Editing an antibody against a thioredoxin-like domain

The starting design is an antibody Fv that sits against a largely helical, highly charged face of a thioredoxin-like fold domain-containing protein from unclassified Deltaproteobacteria. All structures and binding effects here are model predictions, so experiments could tell a different story.

Target: MSIEIIILTAPGCTTCGQAKATVQKVVEQGRQEFPGLSYRTVDVAESPEIGTQYGVLSTPAIIINDTLAFRGVPKEKALIKKLESLCM

Starting design: VH: EVQLVESGGGLVQPGGSLRLSCAASGFTIGNYLIHWVRQAPGKGLEWVARIKKAENLIRYADSVKGRFTISADTSKNTAYLQMNSLRAEDTAVYYCAREIGDDEDDNYAIEYWGQGTLVTVSS VL: DIQMTQSPSSLSASVGDRVTITCRASQDLLLDGRQDLAWYQQKPGKAPKLLIYWATNLQSGVPSRFSGSGSGTDFTLTISSLQPEDFATYYCQQDYFGRLTFGQGTKVEIK

Predicted starting complex, target first:
């Protein structure tokens, strides 16, 4: 099973760096625990349709396998628990 | 008062099946992470599986994946470990155990343990 | 899986001695600002008992002679003045990705 995480960012987003760092850490450390885990960042100013597609009103936002999973910077444990539920 | 009581252990032949039960009192079992942890005679602790039914969180140790199934029945306030294709190395005392609390900020250690139930897999 | 290596495997000490047990994780256990490591005591024929969580926090009801320290990959359980009731096996445990692993245990014997 593959899991793709999309981090929605925007210019001027003061906490987006923290969201990227959180996702990067969990993905890098969790690849063997969650096979097929990957992530990418999308700037909603450059791709506004993605914000509309997932109903995102503010950044950062975390999309996991085409579903809005988190608004804002997630806790590392919460992100891990979400990934755990998807590997079932 | 939180209590966990295991049952269903016994003697079984290799390749056989056995279902362990963990009856909970003092809390609603589906709202907490419930673990099975086993200990072979004279050996250390080995985690087997965990479930939080309310959040659909189920994980297995690699040594039992595909052979064991953890489940919970909230109407009976009981968790189960169905053990199939049993092997000699599955011989152990099996403990049912619960994490400190039901909040994600409290899911970092196991505070409550049952007394254990012995499973012996021998021809 | 995250491997947890305890040292020593066993030790023998006198009442009143300071006892130190170490635990090394195969990766950093820092998660949400906390070290995701617990210590347990197990007496013969009994279920384990939680002593310390988040590497340093003493569980309610545990005597203050027990303390935990360390960060990252290296952790220590200390018994400041060993008592006869501290004869037991001690285990460290991580729960970083929801798949728990325990150290192999350290047996403490009272002379």
């Amino acid at each position: 099973m593959s899991i793709e995480i999309i981090i929605l960012t925007a210019p001027g987003c003061t906490t987006c760096g923290q969201a990227k760092a959180t996702v990067q850490k969990v993905v890098e450390q969790g690849r063997q625990e969650f096979p097929g885990l990957s992530y990418r960042t999308v700037d909603v100013a450059e791709s506004p349709e993605i914000g509309t597609q997932y109903g995102v009103l503010s950044t950062p936002a975390i999309i996991i396998n085409d579903t809005l999973a988190f608004r804002g910077v997630p806790k590392e444990k919460a992100l891990i628990k979400k990934l755990e539920s998807l590997c079932m | 008062e939180v209590q966990l009581v295991e049952s269903g252990g016994g003697l079984v032949q290799p390749g056989g099946s056995l279902r362990l039960s963990c009856a909970a009192s003092g809390f609603t079992i589906g709202n907490y992470l419930i673990h099975w942890v086993r200990q072979a005679p004279g050996k250390g602790l080995e985690w087997v599986a965990r479930i939080k039914k309310a959040e659909n969180l189920i994980r297995y140790a690699d040594s039992v994946k595909g052979r064991f199934t953890i489940s919970a029945d909230t109407s009976k306030n009981t968790a189960y470990l169905q053990m199939n294709s049993l092997r000699a190395e599955d011989t152990a005392v099996y403990y049912c155990a619960r994490e400190i609390g039901d909040d994600e900020d409290d899911n970092y250690a196991i505070e409550y343990w049952g007394q254990g139930t012995l499973v012996t897999v021998s021809s | 899986d995250i491997q947890m290596t305890q040292s020593p495997s066993s030790l023998s000490a006198s009442v009143g001695d300071r006892v130190t047990i170490t635990c090394r994780a195969s990766q950093d256990l820092l998660l949400d600002g906390r070290q995701d490591l617990a210590w347990y005591q197990q007496k013969p024929g009994k279920a384990p008992k939680l002593l310390i969580y988040w590497a340093t926090n003493l569980q309610s009801g545990v005597p203050s002679r027990f303390s935990g320290s360390g960060s990252g990959t290296d952790f220590t359980l200390t018994i400041s003045s060993l008592q006869p009731e501290d004869f037991a096996t001690y285990y460290c445990q991580q729960d970083y990705f929801g798949r728990l692993t325990f150290g192999q245990g350290t047996k403490v014997e009272i002379k």

HC and LC mark the antibody's heavy and light chains, each numbered sequentially, and residues without either label belong to the target. In CDR-H2, HC R50 forms a salt bridge with E84, HC E55 with K81 and HC R59 with E33, while CDR-H3 reaches K75. In CDR-L1, LC L31 lies against E76, K77 and I80, and LC D32 hydrogen bonds to the backbone of E76 and K77. CDR-L3 rests LC F97 on Q29, G30, E33 and I80, and pairs LC R99 with E33. Each trial edits the best design so far, called the baseline, and is compared with it.

Trial 1 changes HC I to M at position 58, and the modelled interface improves. The isoleucine in CDR-H2 packs against M88, whereas the methionine only grazes it. Next door, HC R59 gains a salt bridge with E84, while LC D95 loses a backbone hydrogen bond to K77. The benefit may be indirect, since the edited residue's own contacts do not explain it. HC M58 joins the baseline.

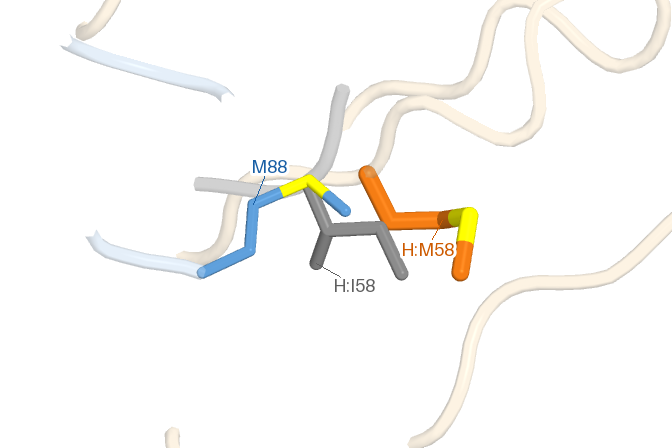
HC I to M at position 58 beside M88, with the old side chain gray, the new one orange and the target blue. Here and below, any dashes link polar atoms that lie close in one sampled model; the text counts only contacts that most of the models share.

With LC L to Y at position 100, trial 2 sees the modelled interface deteriorate sharply. Neither side chain makes lasting contact with the target. Elsewhere, HC N107 loses its backbone hydrogen bond to K77, LC Y96 slips off Q29, and LC R34 approaches the similarly charged K77. The larger ring perhaps disturbs the loops from behind. The leucine stays.

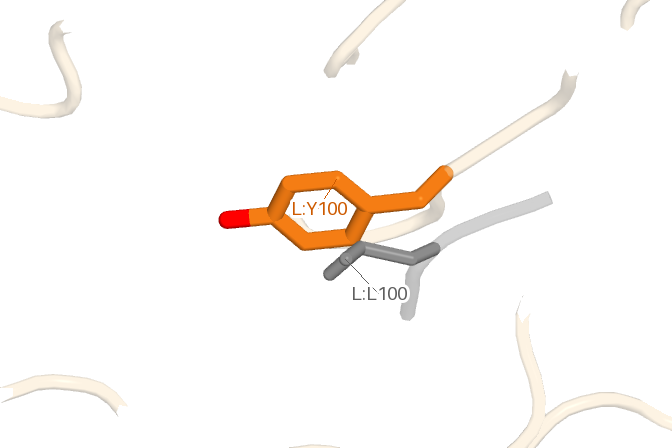
LC L to Y at position 100, with no target residue near enough to draw.

Trial 3 makes the edit LC R to S at position 99, and the modelled interface deteriorates markedly. The arginine's salt bridge with E33 becomes a hydrogen bond from serine, and HC N107 again lets go of K77. A short, neutral side chain seems a poor substitute for a long, positive one opposite this glutamate. The edit is dropped.

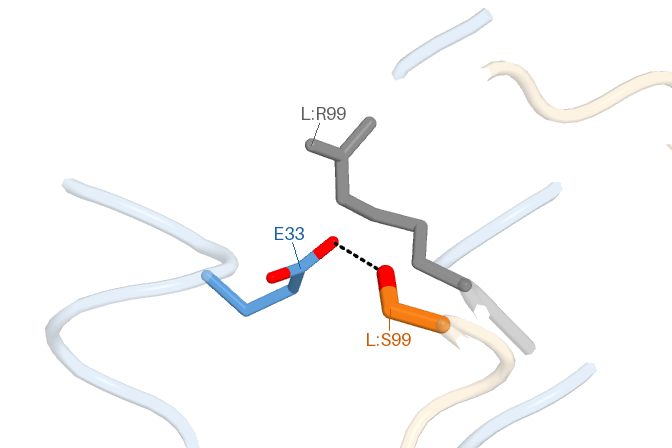
LC R to S at position 99, shown with E33.

Trial 4 combines HC N to V at position 56, HC D to Q at position 105, LC F to Y at position 97 and LC R to I at position 99. The modelled interface deteriorates severely, and the antibody can no longer be placed reliably. The edits remove the charges that pair with K75 and E33, add a hydroxyl to the ring lying on F34 and I80, and alter a faint contact with M88. Losing the arginine is a plausible cause given trial 3, but no edit can be singled out, and none is kept.

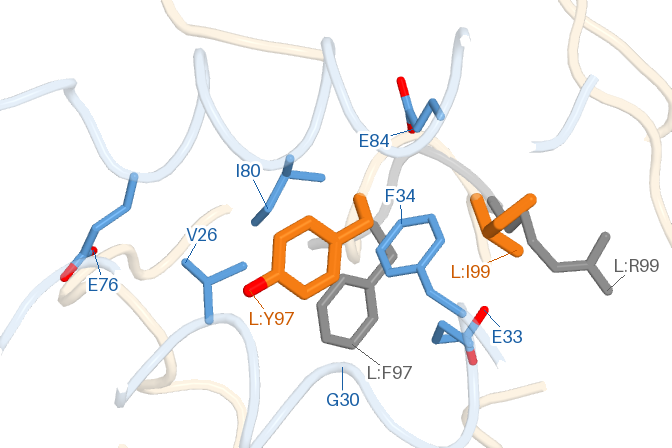
LC F to Y at position 97 and R to I at position 99, laid onto the baseline pose near E33, F34 and I80.

In trial 5, the edits are HC E to D at position 55, HC L to I at position 57, HC Y to D at position 108 and LC L to W at position 31. Together they improve the modelled interface. LC W31 keeps the leucine's contacts with E76, K77 and I80 and extends to K25, as a broad ring can lie along the carbon stems of charged side chains. HC D108 forms salt bridges with K77 and K81, where tyrosine merely brushed K77.

The shorter HC D55 gives up its predecessor's salt bridge with K81, and HC I57 exchanges M88 for E84 while staying on K81 and S85. HC N56 gains a hydrogen bond to the S85 backbone, and HC K52 no longer crowds the positive K81. Wider packing and better charge matching probably help, though the credit belongs to the group. All four edits carry forward.

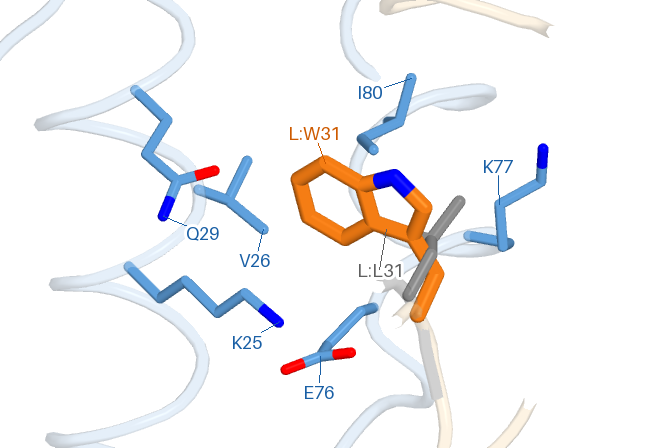
LC L to W at position 31, among K25, V26, Q29, E76, K77 and I80.

When trial 6 changes HC D to T at position 55, the modelled interface deteriorates. The aspartate only skims S85, and threonine has no stable contact at all. However, HC N56 loses its bond to the S85 backbone, HC I57 shifts from K81 toward M88, and HC D108 loses K77. This suggests that the position helps seat CDR-H2. The baseline retains aspartate.

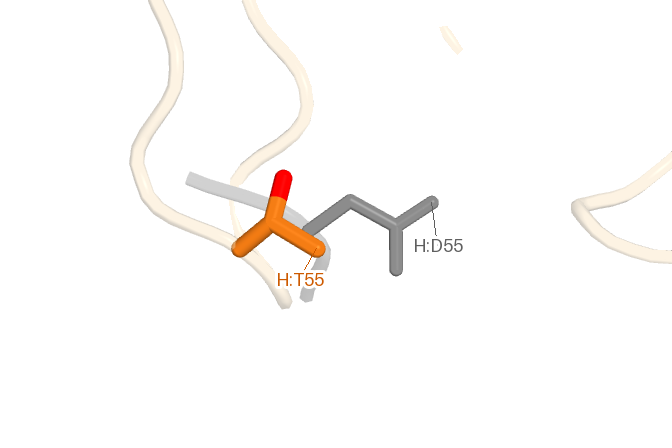
HC D to T at position 55, with the old binder laid onto the new pose and no target residue within drawing range.

Trial 7, HC D to Q at position 106, leaves the modelled interface about level. A salt bridge from CDR-H3 to K81 becomes a hydrogen bond to the same lysine. A neutral polar partner may suffice because HC D108 already offers K81 a negative charge. The baseline is unchanged.

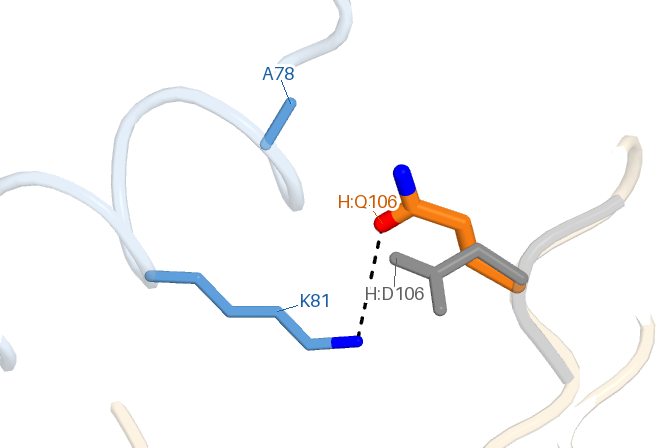
HC D to Q at position 106, near A78 and K81.

Trial 8 brings together HC D to G at position 55, HC D to M at position 105 and LC F to Q at position 97. The modelled interface deteriorates drastically, with no dependable placement. Both aspartates make only light contact, with S85 and K75 respectively, but the phenylalanine covers Q29, G30, E33, F34 and I80. Polar glutamine may suit that partly hydrophobic patch poorly, although its effect is not isolated. All three are discarded.

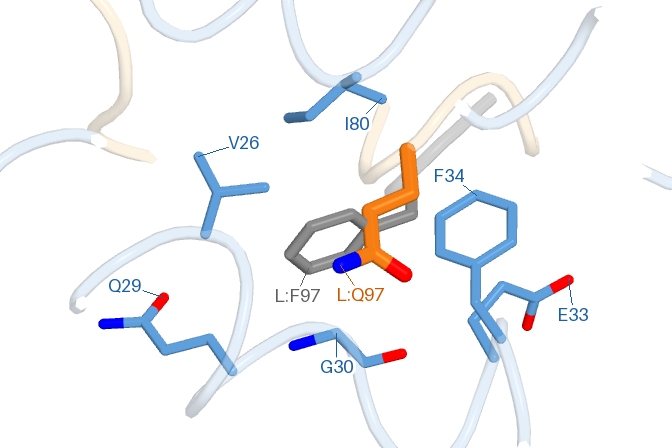
LC F to Q at position 97, laid onto the baseline pose by Q29, G30, E33, F34 and I80.

After trial 9 changes LC G to N at position 98, the modelled interface deteriorates steeply. Glycine hardly meets E84, while asparagine packs against it and makes a hydrogen bond. Yet HC R59 loses its packing on E84, HC N56 its bond to S85 and HC I57 its contact with K81. A side chain here appears to gain its own contact by displacing the heavy chain. Glycine remains.

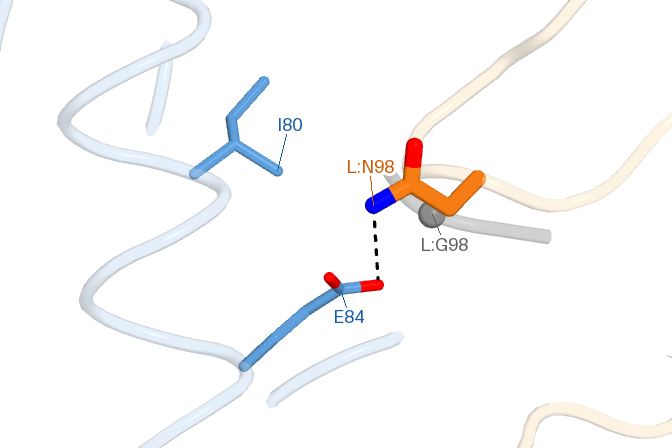
LC G to N at position 98, next to I80 and E84.

Trial 10 edits HC R to K at position 50, LC Y to H at position 96 and LC F to I at position 97, and the modelled interface improves. The lysine preserves the salt bridge with E84. Histidine settles against Q29, which tyrosine only grazed in the baseline, and isoleucine covers the same patch as phenylalanine, including F34 and I80. LC W31 also reaches Q29. Smaller side chains of similar character may allow a closer fit, though their separate contributions are unknown. This becomes the baseline.

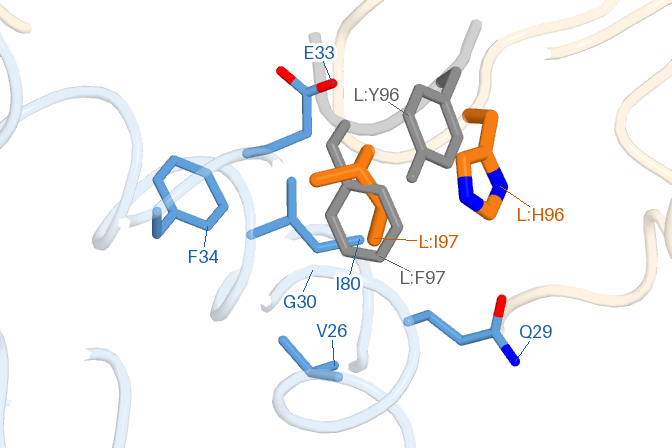
LC F to I at position 97 and Y to H at position 96, with Q29, G30, E33, F34 and I80.

Trial 11 applies HC N to T at position 56, HC I to N at position 57, LC D to W at position 32 and LC G to W at position 98. The modelled interface deteriorates so far that no trustworthy pose emerges. The set replaces the residues that bond to the target backbone at S85, E76 and K77, makes a packing residue polar, and puts a large ring where even asparagine fared badly. Any of these could contribute, and none is retained.

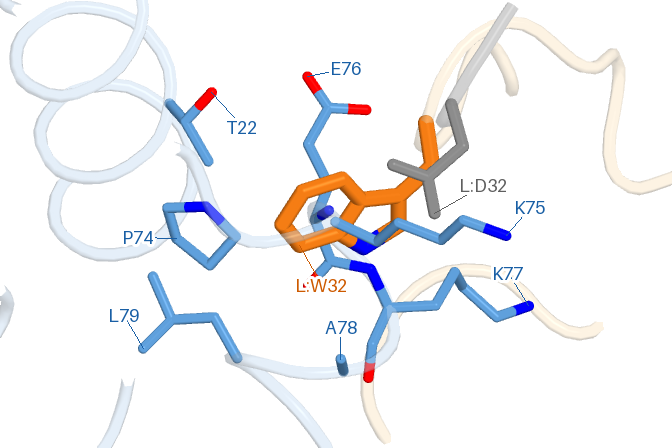
LC D to W at position 32, laid onto the baseline pose near K75, E76 and K77.

In trial 12, HC D to Y at position 108, LC W to L at position 31 and LC I to F at position 97 restore three starting residues. The modelled interface deteriorates. Tyrosine forfeits the salt bridge with K81, and leucine falls short of K25 and Q29, although phenylalanine adds V26. K81 also loses HC D106 and again has HC K52 close by. The result supports the baseline's three residues as a set, and they stay.

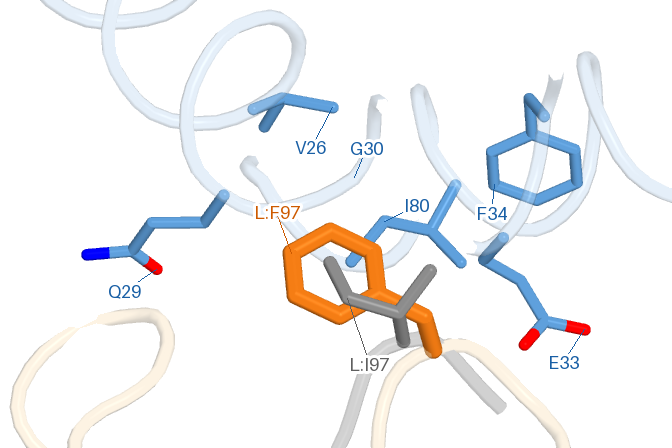
LC I to F at position 97, against V26, Q29, G30, E33, F34 and I80.

Trial 13 changes LC D to E at position 95, and the modelled interface holds roughly steady. The longer acid turns a marginal contact with K77 into a salt bridge, and LC H96 gains a hydrogen bond to Q29. These additions bring no clear benefit, perhaps because LC D36 already pairs with K77. The edit is not adopted.

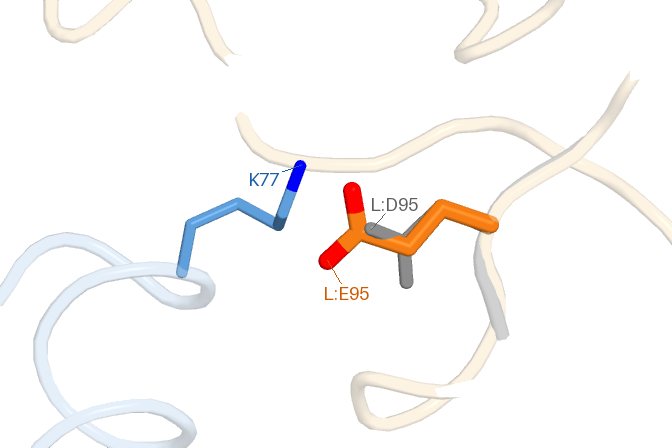
LC D to E at position 95, shown with K77.

HC N to R at position 56, in trial 14, makes little difference to the modelled interface. The hydrogen bond to the S85 backbone gives way to glancing contacts with E84 and S85. That bond therefore seems dispensable on its own, and its loss probably does not account for trials 6 and 9. The baseline keeps asparagine.

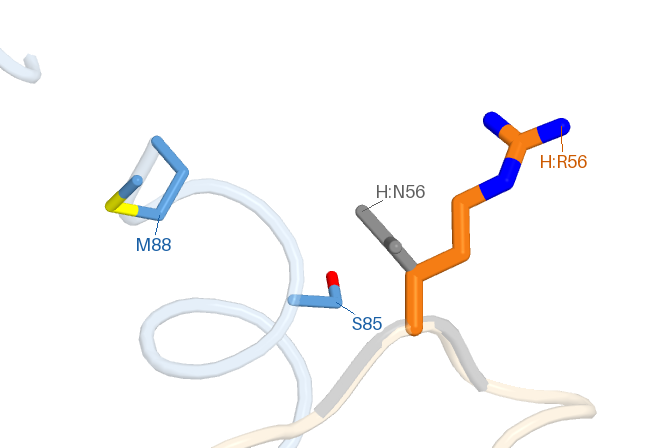
HC N to R at position 56, near S85 and M88.

Trial 15 combines HC L to F at position 33, LC D to Y at position 32, LC G to E at position 98 and LC R to L at position 99. The modelled interface deteriorates heavily, leaving the pose uncertain. Phenylalanine enlarges a CDR-H1 residue that scarcely reaches K81, and tyrosine replaces the aspartate bonded to the E76 and K77 backbone. Glutamate adds negative charge near E84, while leucine cannot form a salt bridge with E33. The causes cannot be separated, and the set is dropped.

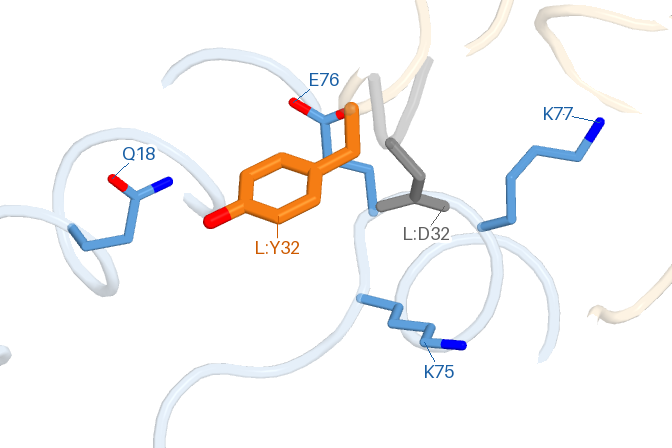
LC D to Y at position 32, laid onto the baseline pose near Q18, K75, E76 and K77.

The best design overall comes from trial 10 and includes the edits of trials 1 and 5. Its modelled interface is greatly improved over the start and is predicted with confidence.

Final design: VH: EVQLVESGGGLVQPGGSLRLSCAASGFTIGNYLIHWVRQAPGKGLEWVAKIKKADNIMRYADSVKGRFTISADTSKNTAYLQMNSLRAEDTAVYYCAREIGDDEDDNDAIEYWGQGTLVTVSS VL: DIQMTQSPSSLSASVGDRVTITCRASQDLLWDGRQDLAWYQQKPGKAPKLLIYWATNLQSGVPSRFSGSGSGTDFTLTISSLQPEDFATYYCQQDHIGRLTFGQGTKVEIK

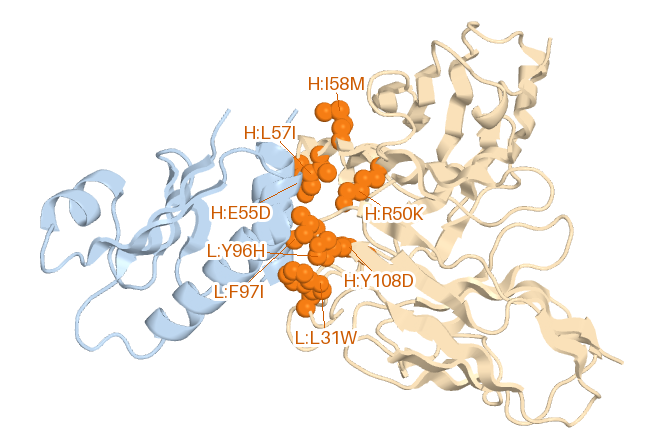
The final complex, with the target pale blue, the antibody pale orange and side chains that differ from the start as orange spheres.

Against this target, the predictions favor nonpolar packing surrounded by matched charges. The packing comes from a broad aromatic at LC 31, spanning K25, Q29, E76, K77 and I80, a compact hydrophobic residue at LC 97 over G30, F34 and I80, and HC I57 along K81, E84 and S85, with LC H96 on Q29. Positive side chains at LC 99, HC 59 and HC 50 meet E33 and E84. Acids at LC 36 and HC 108 meet K77 and K81, while HC 106 can be acidic or neutral and polar. LC D32 holds the target backbone, though it is replaced only alongside other edits.

The predictions also favor methionine at HC 58 and aspartate over threonine at HC 55, despite their slight contacts. The edits to avoid are removing the positive charge at LC 99, adding a side chain at LC 98 and placing a bulky ring at LC 100. An extra hydrogen bond or salt bridge is no guarantee of better predicted binding, especially if it unseats neighboring contacts.